Interviewer: A tyrosine on an exposed strand marks this site on the microcin J25-processing protein McjB C-terminal domain-containing protein from Brevundimonas.

The target reads: MTGWDRGSAPPLPTETRPLAAGVFMAAIEPDVIVLDLATDTYACLPHARDDLSILGPSVEAELGLLGLLADAGLLGDASRSSPGIALDPPVRGFPARPSLWSIPAAASLVVAAATARRLGPLAPIRTLISALPSPPVGHADTARVAAVVAAFTRLLPWVPDQGACLYRAFVLLSMLRRAGQNAVWVFGVRTWPFSAHCWLRIGDAVLDDDPERVSHYTPIMEV

The starting 63-residue minibinder reads: MERREPEVEVRTAKTPRKTYSIFRFRRGPNLKTDDVVPVSDPLYDIEIYVKDGELVVTPEERR

Computed backbone of the complex, before any changes:
Amino acid sequence: MTGWDRGSAPPLPTETRPLAAGVFMAAIEPDVIVLDLATDTYACLPHARDDLSILGPSVEAELGLLGLLADAGLLGDASRSSPGIALDPPVRGFPARPSLWSIPAAASLVVAAATARRLGPLAPIRTLISALPSPPVGHADTARVAAVVAAFTRLLPWVPDQGACLYRAFVLLSMLRRAGQNAVWVFGVRTWPFSAHCWLRIGDAVLDDDPERVSHYTPIMEV
Amino acid sequence: MERREPEVEVRTAKTPRKTYSIFRFRRGPNLKTDDVVPVSDPLYDIEIYVKDGELVVTPEERR
Repeated sequence: MTGWDRGSAPPLPTETRPLAAGVFMAAIEPDVIVLDLATDTYACLPHARDDLSILGPSVEAELGLLGLLADAGLLGDASRSSPGIALDPPVRGFPARPSLWSIPAAASLVVAAATARRLGPLAPIRTLISALPSPPVGHADTARVAAVVAAFTRLLPWVPDQGACLYRAFVLLSMLRRAGQNAVWVFGVRTWPFSAHCWLRIGDAVLDDDPERVSHYTPIMEV
Repeated sequence: MERREPEVEVRTAKTPRKTYSIFRFRRGPNLKTDDVVPVSDPLYDIEIYVKDGELVVTPEERR
């Protein structure tokens, strides 16, 4: 472009900078929402959607906006691994089908619930993620997942409910991992009013929530 | 247990074209349903409260 329209402001210089470790962004017109695991906070940049480009683990914006982000501690020095968020909206629930696998799953629920109680209702998201059993190395087994979900659904009403989606997702994911299975832990946001929610998915199936409810949220982080 | 400050931090940056704001808020019990925290910003009145265990932030453009 050799020039610009006299009726518009000259373009401002932009730059691409990496986000700090544990910082995630989602665009929700007209705003940008941030999740910062290091401080266990959310942030909003009102009316910044058109002035900021989210490029996976990096952001492109004018220098003044980048300065604000840097002053807020949201920019980093090193690129990080960037497998993208699978943003497929969930379209169905996951079946709960009891089997003999449901018996050890029930025992694992007790362990997971005790862990969550010990951590407390205000445990930072990063602490909950760190407390999960290690990701399994085995093969996916839909029947085993269904048995774990069945045990979870049947027994959850008998466990003191913290009332938070974080507690529910943590317990079920812990149970799945102890059974050699895994799911994606999705954290989503919406505005206005601002609200944050989380759930578990396998592909397009939601395990611990209503697919219609979660469809109102924009995913910001997957673990 | 109450903290000595509101759970919202506001930062602002002015550029030749636009004023940008960032509203950072915590997840936690320091804000209650009856706690409305007015936060000064050039462009927005902000209300912060807790509903059903979730932090709710409602920026409205100044009139």

Designer: All structures and binding effects here are computed, not measured, and may be mistaken. Changes are in the binder, and the residues they touch are the target's. The parent sequence is the best design so far.

Interviewer: Say we change arginine 17 to tryptophan, beside Leu12, and phenylalanine 25 to tyrosine, against Tyr42, Ala43 and Phe194. Gain, loss, or no real change?

Designer: A predicted loss. Both keep their partners, so the contacts explain little. Perhaps the hydroxyl suits that largely nonpolar patch poorly.

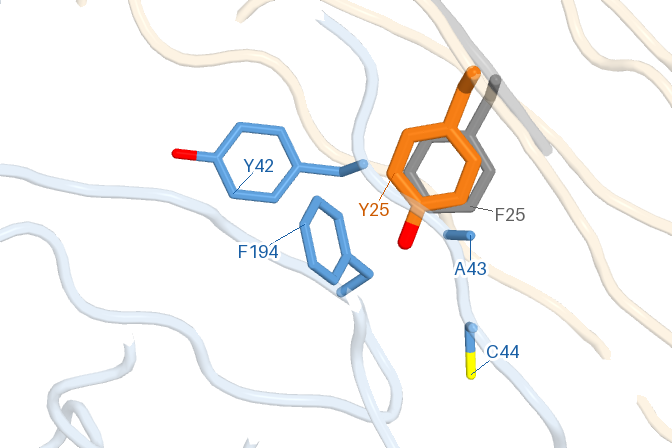
Phenylalanine 25 to tyrosine near target Tyr42 and Phe194, with the old side chain gray, the new orange and target residues blue. In every panel, a dashed line is a polar contact in that particular model; the text counts only contacts that most of the models share.

Interviewer: Take alanine 13 to proline, on Leu68, and glycine 28 to alanine, where there is no steady contact. Weaker or stronger?

Designer: Weaker, the prediction says. Proline keeps Leu68 and alanine reaches Leu122, but binder Arg11 loses Asp71 and Ala72. Proline may distort the first strand.

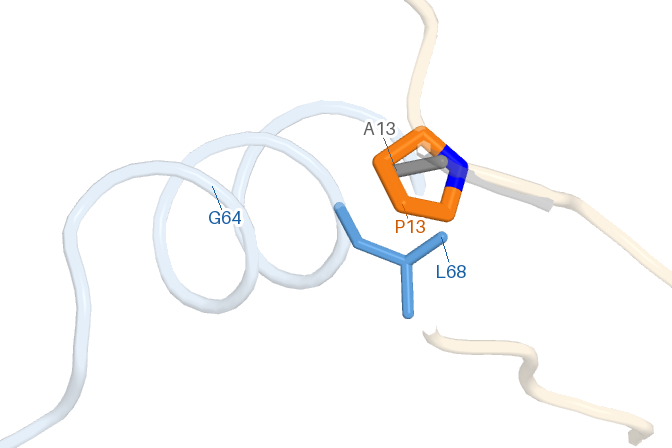
Alanine 13 to proline, with target Gly64 and Leu68.

Interviewer: Binder Arg27 forms a salt bridge with Asp40 and reaches Ala123, Ile125 and Leu166. Claim: arginine 27 to alanine, with arginine 17 to serine by Leu12, binds better. Agree?

Designer: Disagree; it's predicted to be about equal. Alanine loses the salt bridge but hydrogen-bonds to Asp40 backbone to backbone and meets Thr41 and Tyr42, which may compensate.

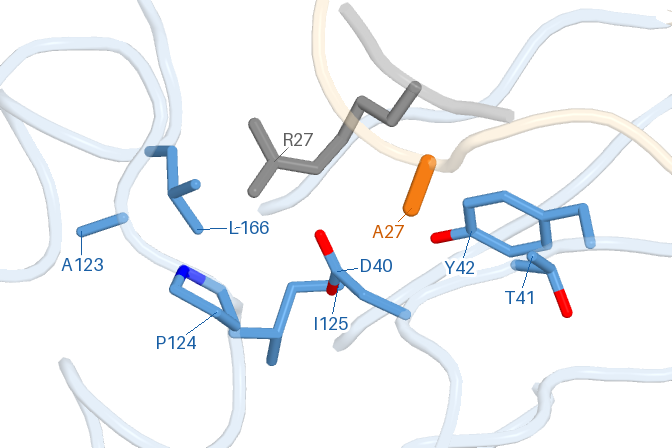
Arginine 27 to alanine, with target Asp40, Tyr42 and Ile125.

Interviewer: Binder Lys18 pairs with Asp51 and bonds to His47's backbone. Should I worry about lysine 18 to asparagine, plus arginine 17 to aspartate by Leu12?

Designer: Yes, binding is predicted to worsen. Aspartate keeps Leu12, while asparagine offers only a hydrogen bond to Asp51. Removing positive charge near that carboxylate probably costs attraction.

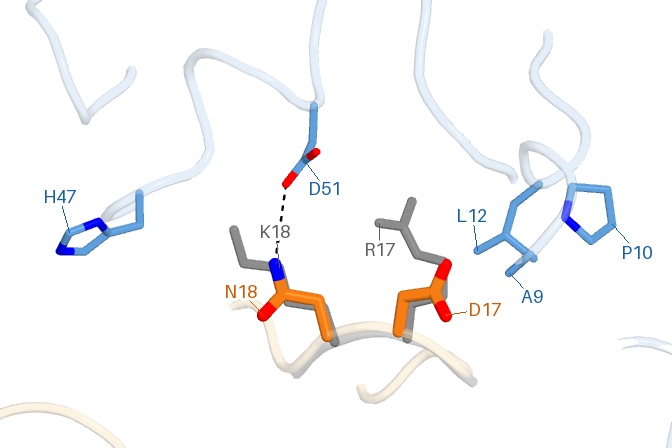
Lysine 18 to asparagine and arginine 17 to aspartate, with target Leu12, His47 and Asp51.

Interviewer: Consider arginine 11 to tyrosine, on Asp71 and Ala72; isoleucine 22 to leucine, on Leu45 and Leu68; proline 29 to glutamine, on Leu122; and proline 59 to leucine, on Trp192. Likely harmful?

Designer: No, it's expected to help, and this becomes the parent sequence. Position 11 adds Leu68, 22 adds Ala43 and Ala72, and 59 adds Pro46, while glutamine only grazes Leu122. Fuller hydrophobic packing may explain it, though no change is isolated.

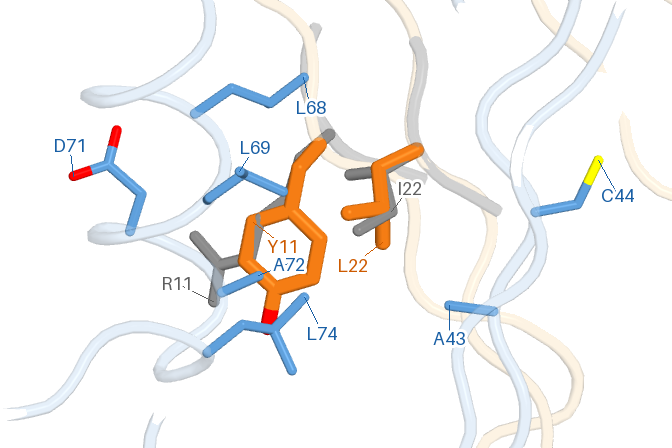
Isoleucine 22 to leucine and arginine 11 to tyrosine, with target Ala43, Leu68 and Ala72.

Interviewer: Now threonine 12 to phenylalanine, skimming Leu68; tyrosine 20 to asparagine, on Asp51, Glu62 and Leu65; arginine 27 to lysine, at Asp40; and valine 57 to methionine, on Trp192 and Phe194. Does that hurt?

Designer: Yes, predicted binding suffers badly. Phenylalanine stays peripheral and lysine keeps the salt bridge, but asparagine loses Glu62, and methionine loses all steady contact, including the backbone bond to Phe194. I suspect those last two.

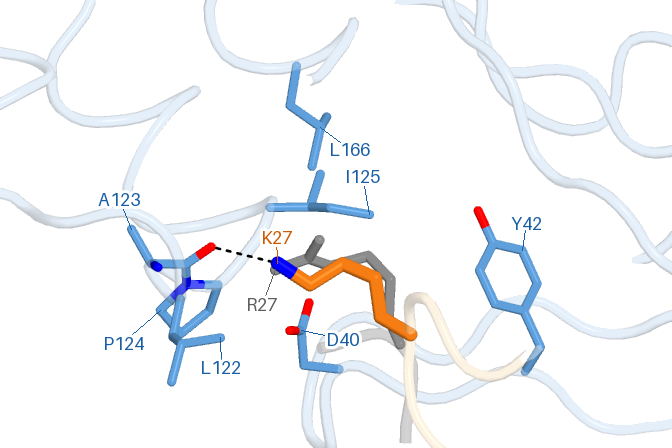
Arginine 27 to lysine, with target Asp40, Tyr42 and Ala123.

Interviewer: Say we change leucine 22 to tyrosine, among Ala43, Leu45, Leu68 and Ala72, and arginine 27 to histidine, at Asp40. Gain, loss, or neither?

Designer: A computed loss. Histidine trades the salt bridge for a hydrogen bond. The new tyrosine reaches Leu74, but binder Tyr11 loses its helix contacts, possibly crowded out by the larger ring.

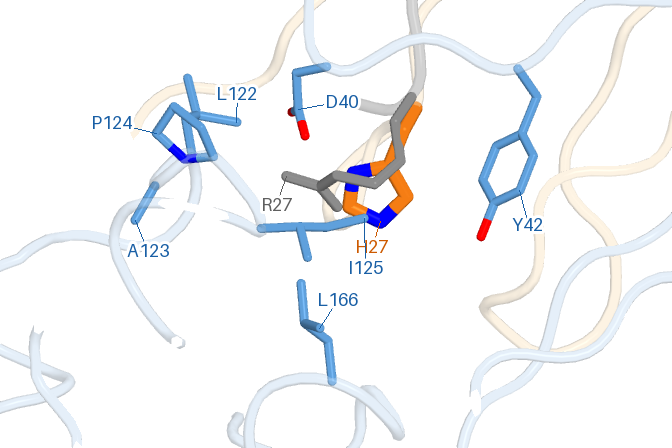
Arginine 27 to histidine, with target Asp40, Tyr42 and Leu166.

Interviewer: Try threonine 15 to glutamate, on Glu62 and Gly64; tyrosine 20 to valine, on Asp51, Glu62 and Leu65; arginine 24 to serine, at the Asp36 salt bridge; and glutamate 54 to histidine, brushing Ala196. Weaker or stronger?

Designer: Far weaker in the prediction, with no reliable placement and so no contacts to read. Losing both an aromatic ring and a salt bridge from the second strand could be responsible.

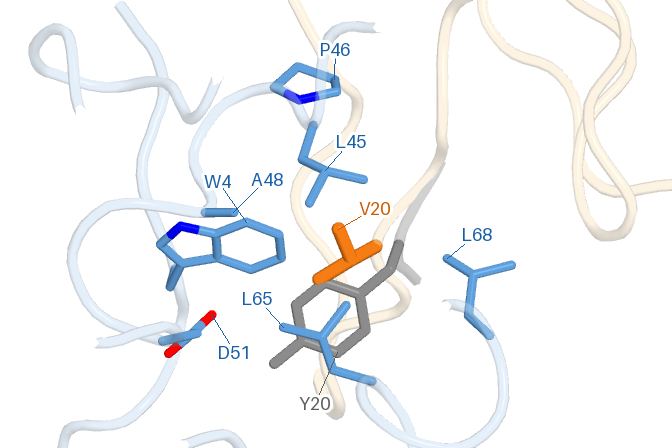
Tyrosine 20 to valine, with target Asp51, Leu65 and Leu68.

Interviewer: Claim: arginine 27 to methionine, at Asp40, with valine 57 to tyrosine, on Trp192 and Phe194, binds better. Agree?

Designer: Disagree; modelled binding is worse. Both keep their backbone bonds, but methionine loses the salt bridge and tyrosine swaps Trp192 for Cys44. Since alanine seems tolerated at 27, bulk at 57 is the likelier cause.

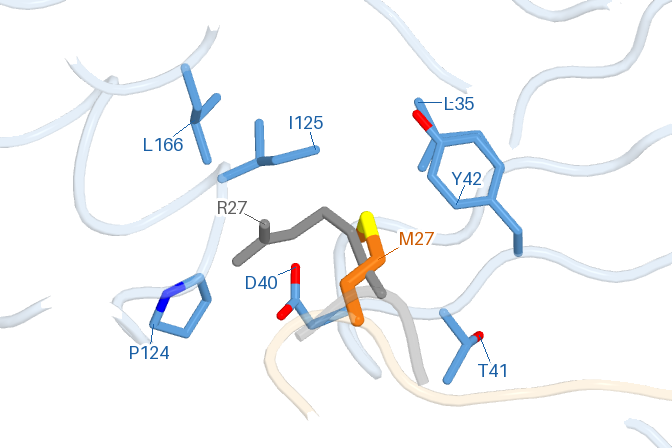
Arginine 27 to methionine, with target Asp40 and Tyr42.

Interviewer: Should I worry about arginine 27 to serine, at Asp40, with valine 56 to isoleucine, on Pro193?

Designer: No, predicted binding is about the same, and the parent sequence stays. Isoleucine keeps Pro193, and serine's hydrogen bonds to Asp40 may stand in for the salt bridge.

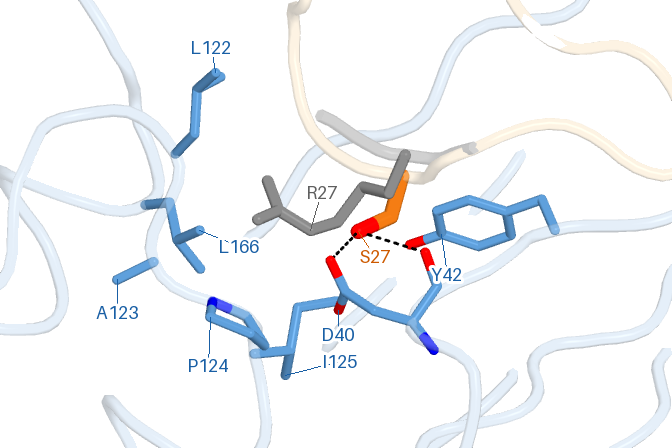
Arginine 27 to serine, with target Asp40 and Tyr42.

Interviewer: Is tyrosine 11 to arginine, on Leu68, Asp71 and Ala72, likely harmful alongside glutamine 29 to leucine, at the edge of Leu122?

Designer: No, it's expected to be neutral, and isn't kept. Arginine covers the same residues and bonds to Asp71's backbone; leucine finds no steady partner. The earlier gain may therefore owe more to binder Leu22 or Leu59.

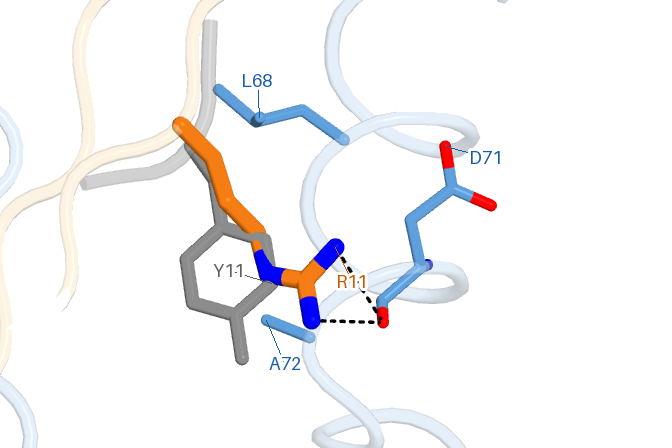
Tyrosine 11 to arginine, with target Leu68, Asp71 and Ala72.

Interviewer: Binder Arg24 touches Asp36, Thr41 and Ala72, while binder Gly28 grazes Asp40 and Leu122. Does arginine 24 to lysine with glycine 28 to asparagine hurt?

Designer: No, it helps predicted binding, and this mutant becomes the parent sequence. Lysine keeps the bond to Ala72's backbone but loses the Asp36 salt bridge here. Asparagine rests against Leu122 and bonds to its backbone, plausibly securing the loop, though either change could contribute.

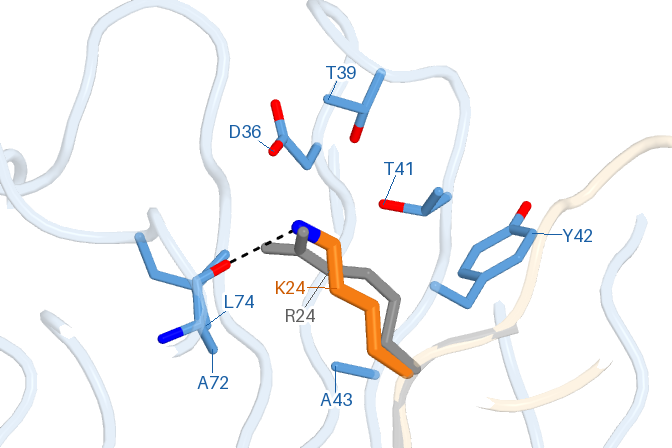
Arginine 24 to lysine, with target Asp36, Thr41 and Ala72.

Interviewer: Say we combine tyrosine 11 to lysine, on Leu68, Asp71 and Ala72; phenylalanine 25 to tyrosine, on Tyr42 and Phe194; tyrosine 44 to methionine, on Pro46 and His47; and glutamate 54 to isoleucine, brushing Cys165 and Ala196. Gain, loss, or neither?

Designer: A large predicted loss, with no dependable bound arrangement. Altering three aromatic contacts together may be too much, but I can't apportion blame.

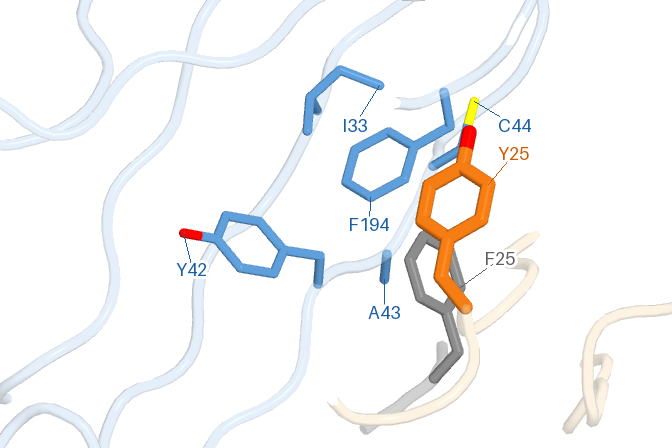
Phenylalanine 25 to tyrosine, with target Ile33, Tyr42 and Phe194.

Interviewer: Take leucine 22 to phenylalanine, against Leu45 and Leu68, and glutamate 54 to histidine, near Cys165 and Ala196. Weaker or stronger?

Designer: Weaker, as modelled. Histidine makes only glancing contacts. Phenylalanine reaches Leu74, as tyrosine does, while binder Tyr11 loses Asp71, again suggesting that a ring at 22 disturbs its neighbours.

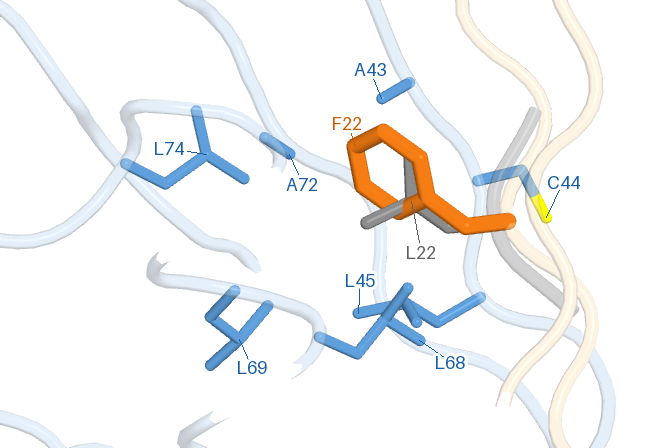
Leucine 22 to phenylalanine, with target Leu45, Leu68 and Leu74.

Interviewer: Consider threonine 15 to asparagine, on Gly64; phenylalanine 25 to leucine, on Tyr42 and Phe194; arginine 26 to histidine, skimming Asp40 and Thr41; and leucine 59 to phenylalanine, on Pro46 and Trp192. Claim: this binds better.

Designer: Disagree; it's predicted to bind worse. Asparagine bonds to Glu62 as binder Tyr20 lets go of it, histidine settles on Thr41, and position 59 loses Trp192. Leucine keeps its partners but may fill their aromatic patch less well.

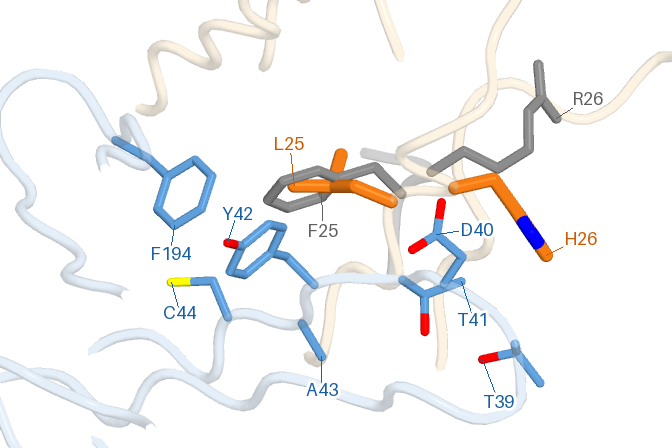
Phenylalanine 25 to leucine and arginine 26 to histidine, with target Thr41, Tyr42 and Phe194.

Interviewer: Take tyrosine 20 to arginine, on Asp51, Glu62 and Leu65; leucine 22 to glutamine, on Leu45 and Leu68; lysine 24 to isoleucine, on Thr41, Ala43 and Ala72; and arginine 27 to methionine, at Asp40. Should I worry?

Designer: Yes, predicted binding falls sharply, and the binder can't be placed with confidence. Polar groups at 20 and 22 probably suit the target's leucines poorly, though that is inference.

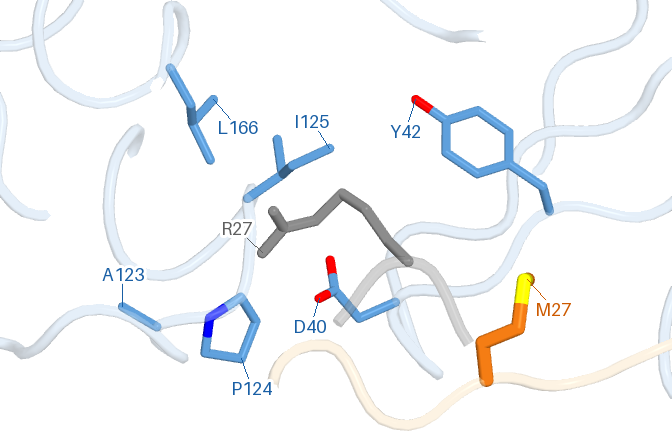
Arginine 27 to methionine, laid onto the parent sequence's pose, with target Asp40, Tyr42 and Ile125.

Interviewer: Binder Arg17 now touches Leu12 and pairs with Asp51; binder Phe23 lies on Pro46 and bonds to Cys44's backbone. Is arginine 17 to asparagine with phenylalanine 23 to glutamine likely harmful?

Designer: No, it's expected to help, and both changes are kept. Glutamine retains both contacts, so the ring seems dispensable, while asparagine just brushes Leu12 and Glu62. Binder Tyr20 gains Ala48 and a bond to Asp51, but so do some losing mutants, leaving the gain largely unexplained.

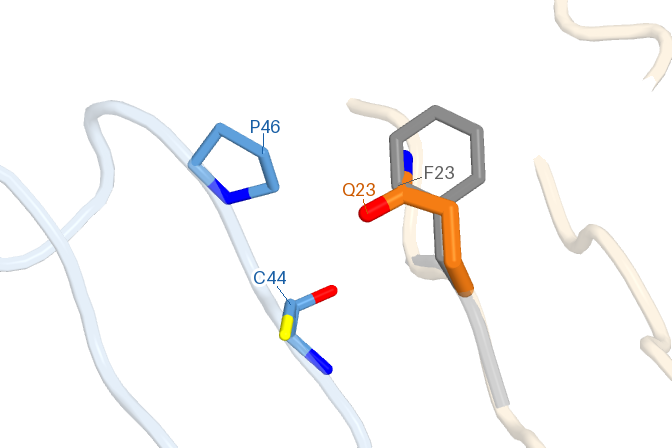
Phenylalanine 23 to glutamine, with target Cys44 and Pro46.

Interviewer: Which design comes out best?

Designer: That last mutant, with a confidently modelled interface and far better predicted binding than the start: MERREPEVEVYTAKTPNKTYSLQKFRRNQNLKTDDVVPVSDPLYDIEIYVKDGELVVTLEERR

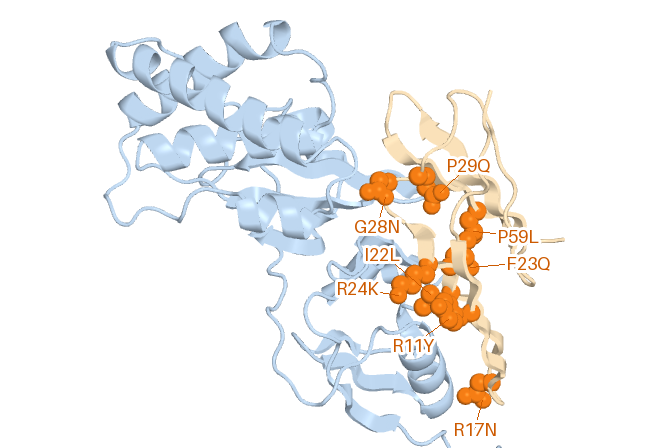
The final complex, with the target pale blue, the binder pale orange and side chains that differ from the start as orange spheres.

Interviewer: What does this target want from a binder?

Designer: The predictions favor backbone pairing from binder positions 23, 25 and 57 to target Cys44, Tyr42 and Phe194. Around that frame, they favor lysine at 18 for Asp51, tyrosine at 20 over Leu65, leucine at 22 between Leu45 and Leu68, and phenylalanine at 25 against Tyr42. The best design also has lysine at 24 and asparagine at 28 bonding to target backbone, compact valine at 57, and leucine at 59 on Trp192.

Position 23 accepts glutamine, and 27 seems to manage without its salt bridge. Because changes come in groups, the cautions are tentative: the predictions disfavor proline at 13, rings at 22, larger side chains at 57, and replacing binder Lys18, Tyr20 or Phe25.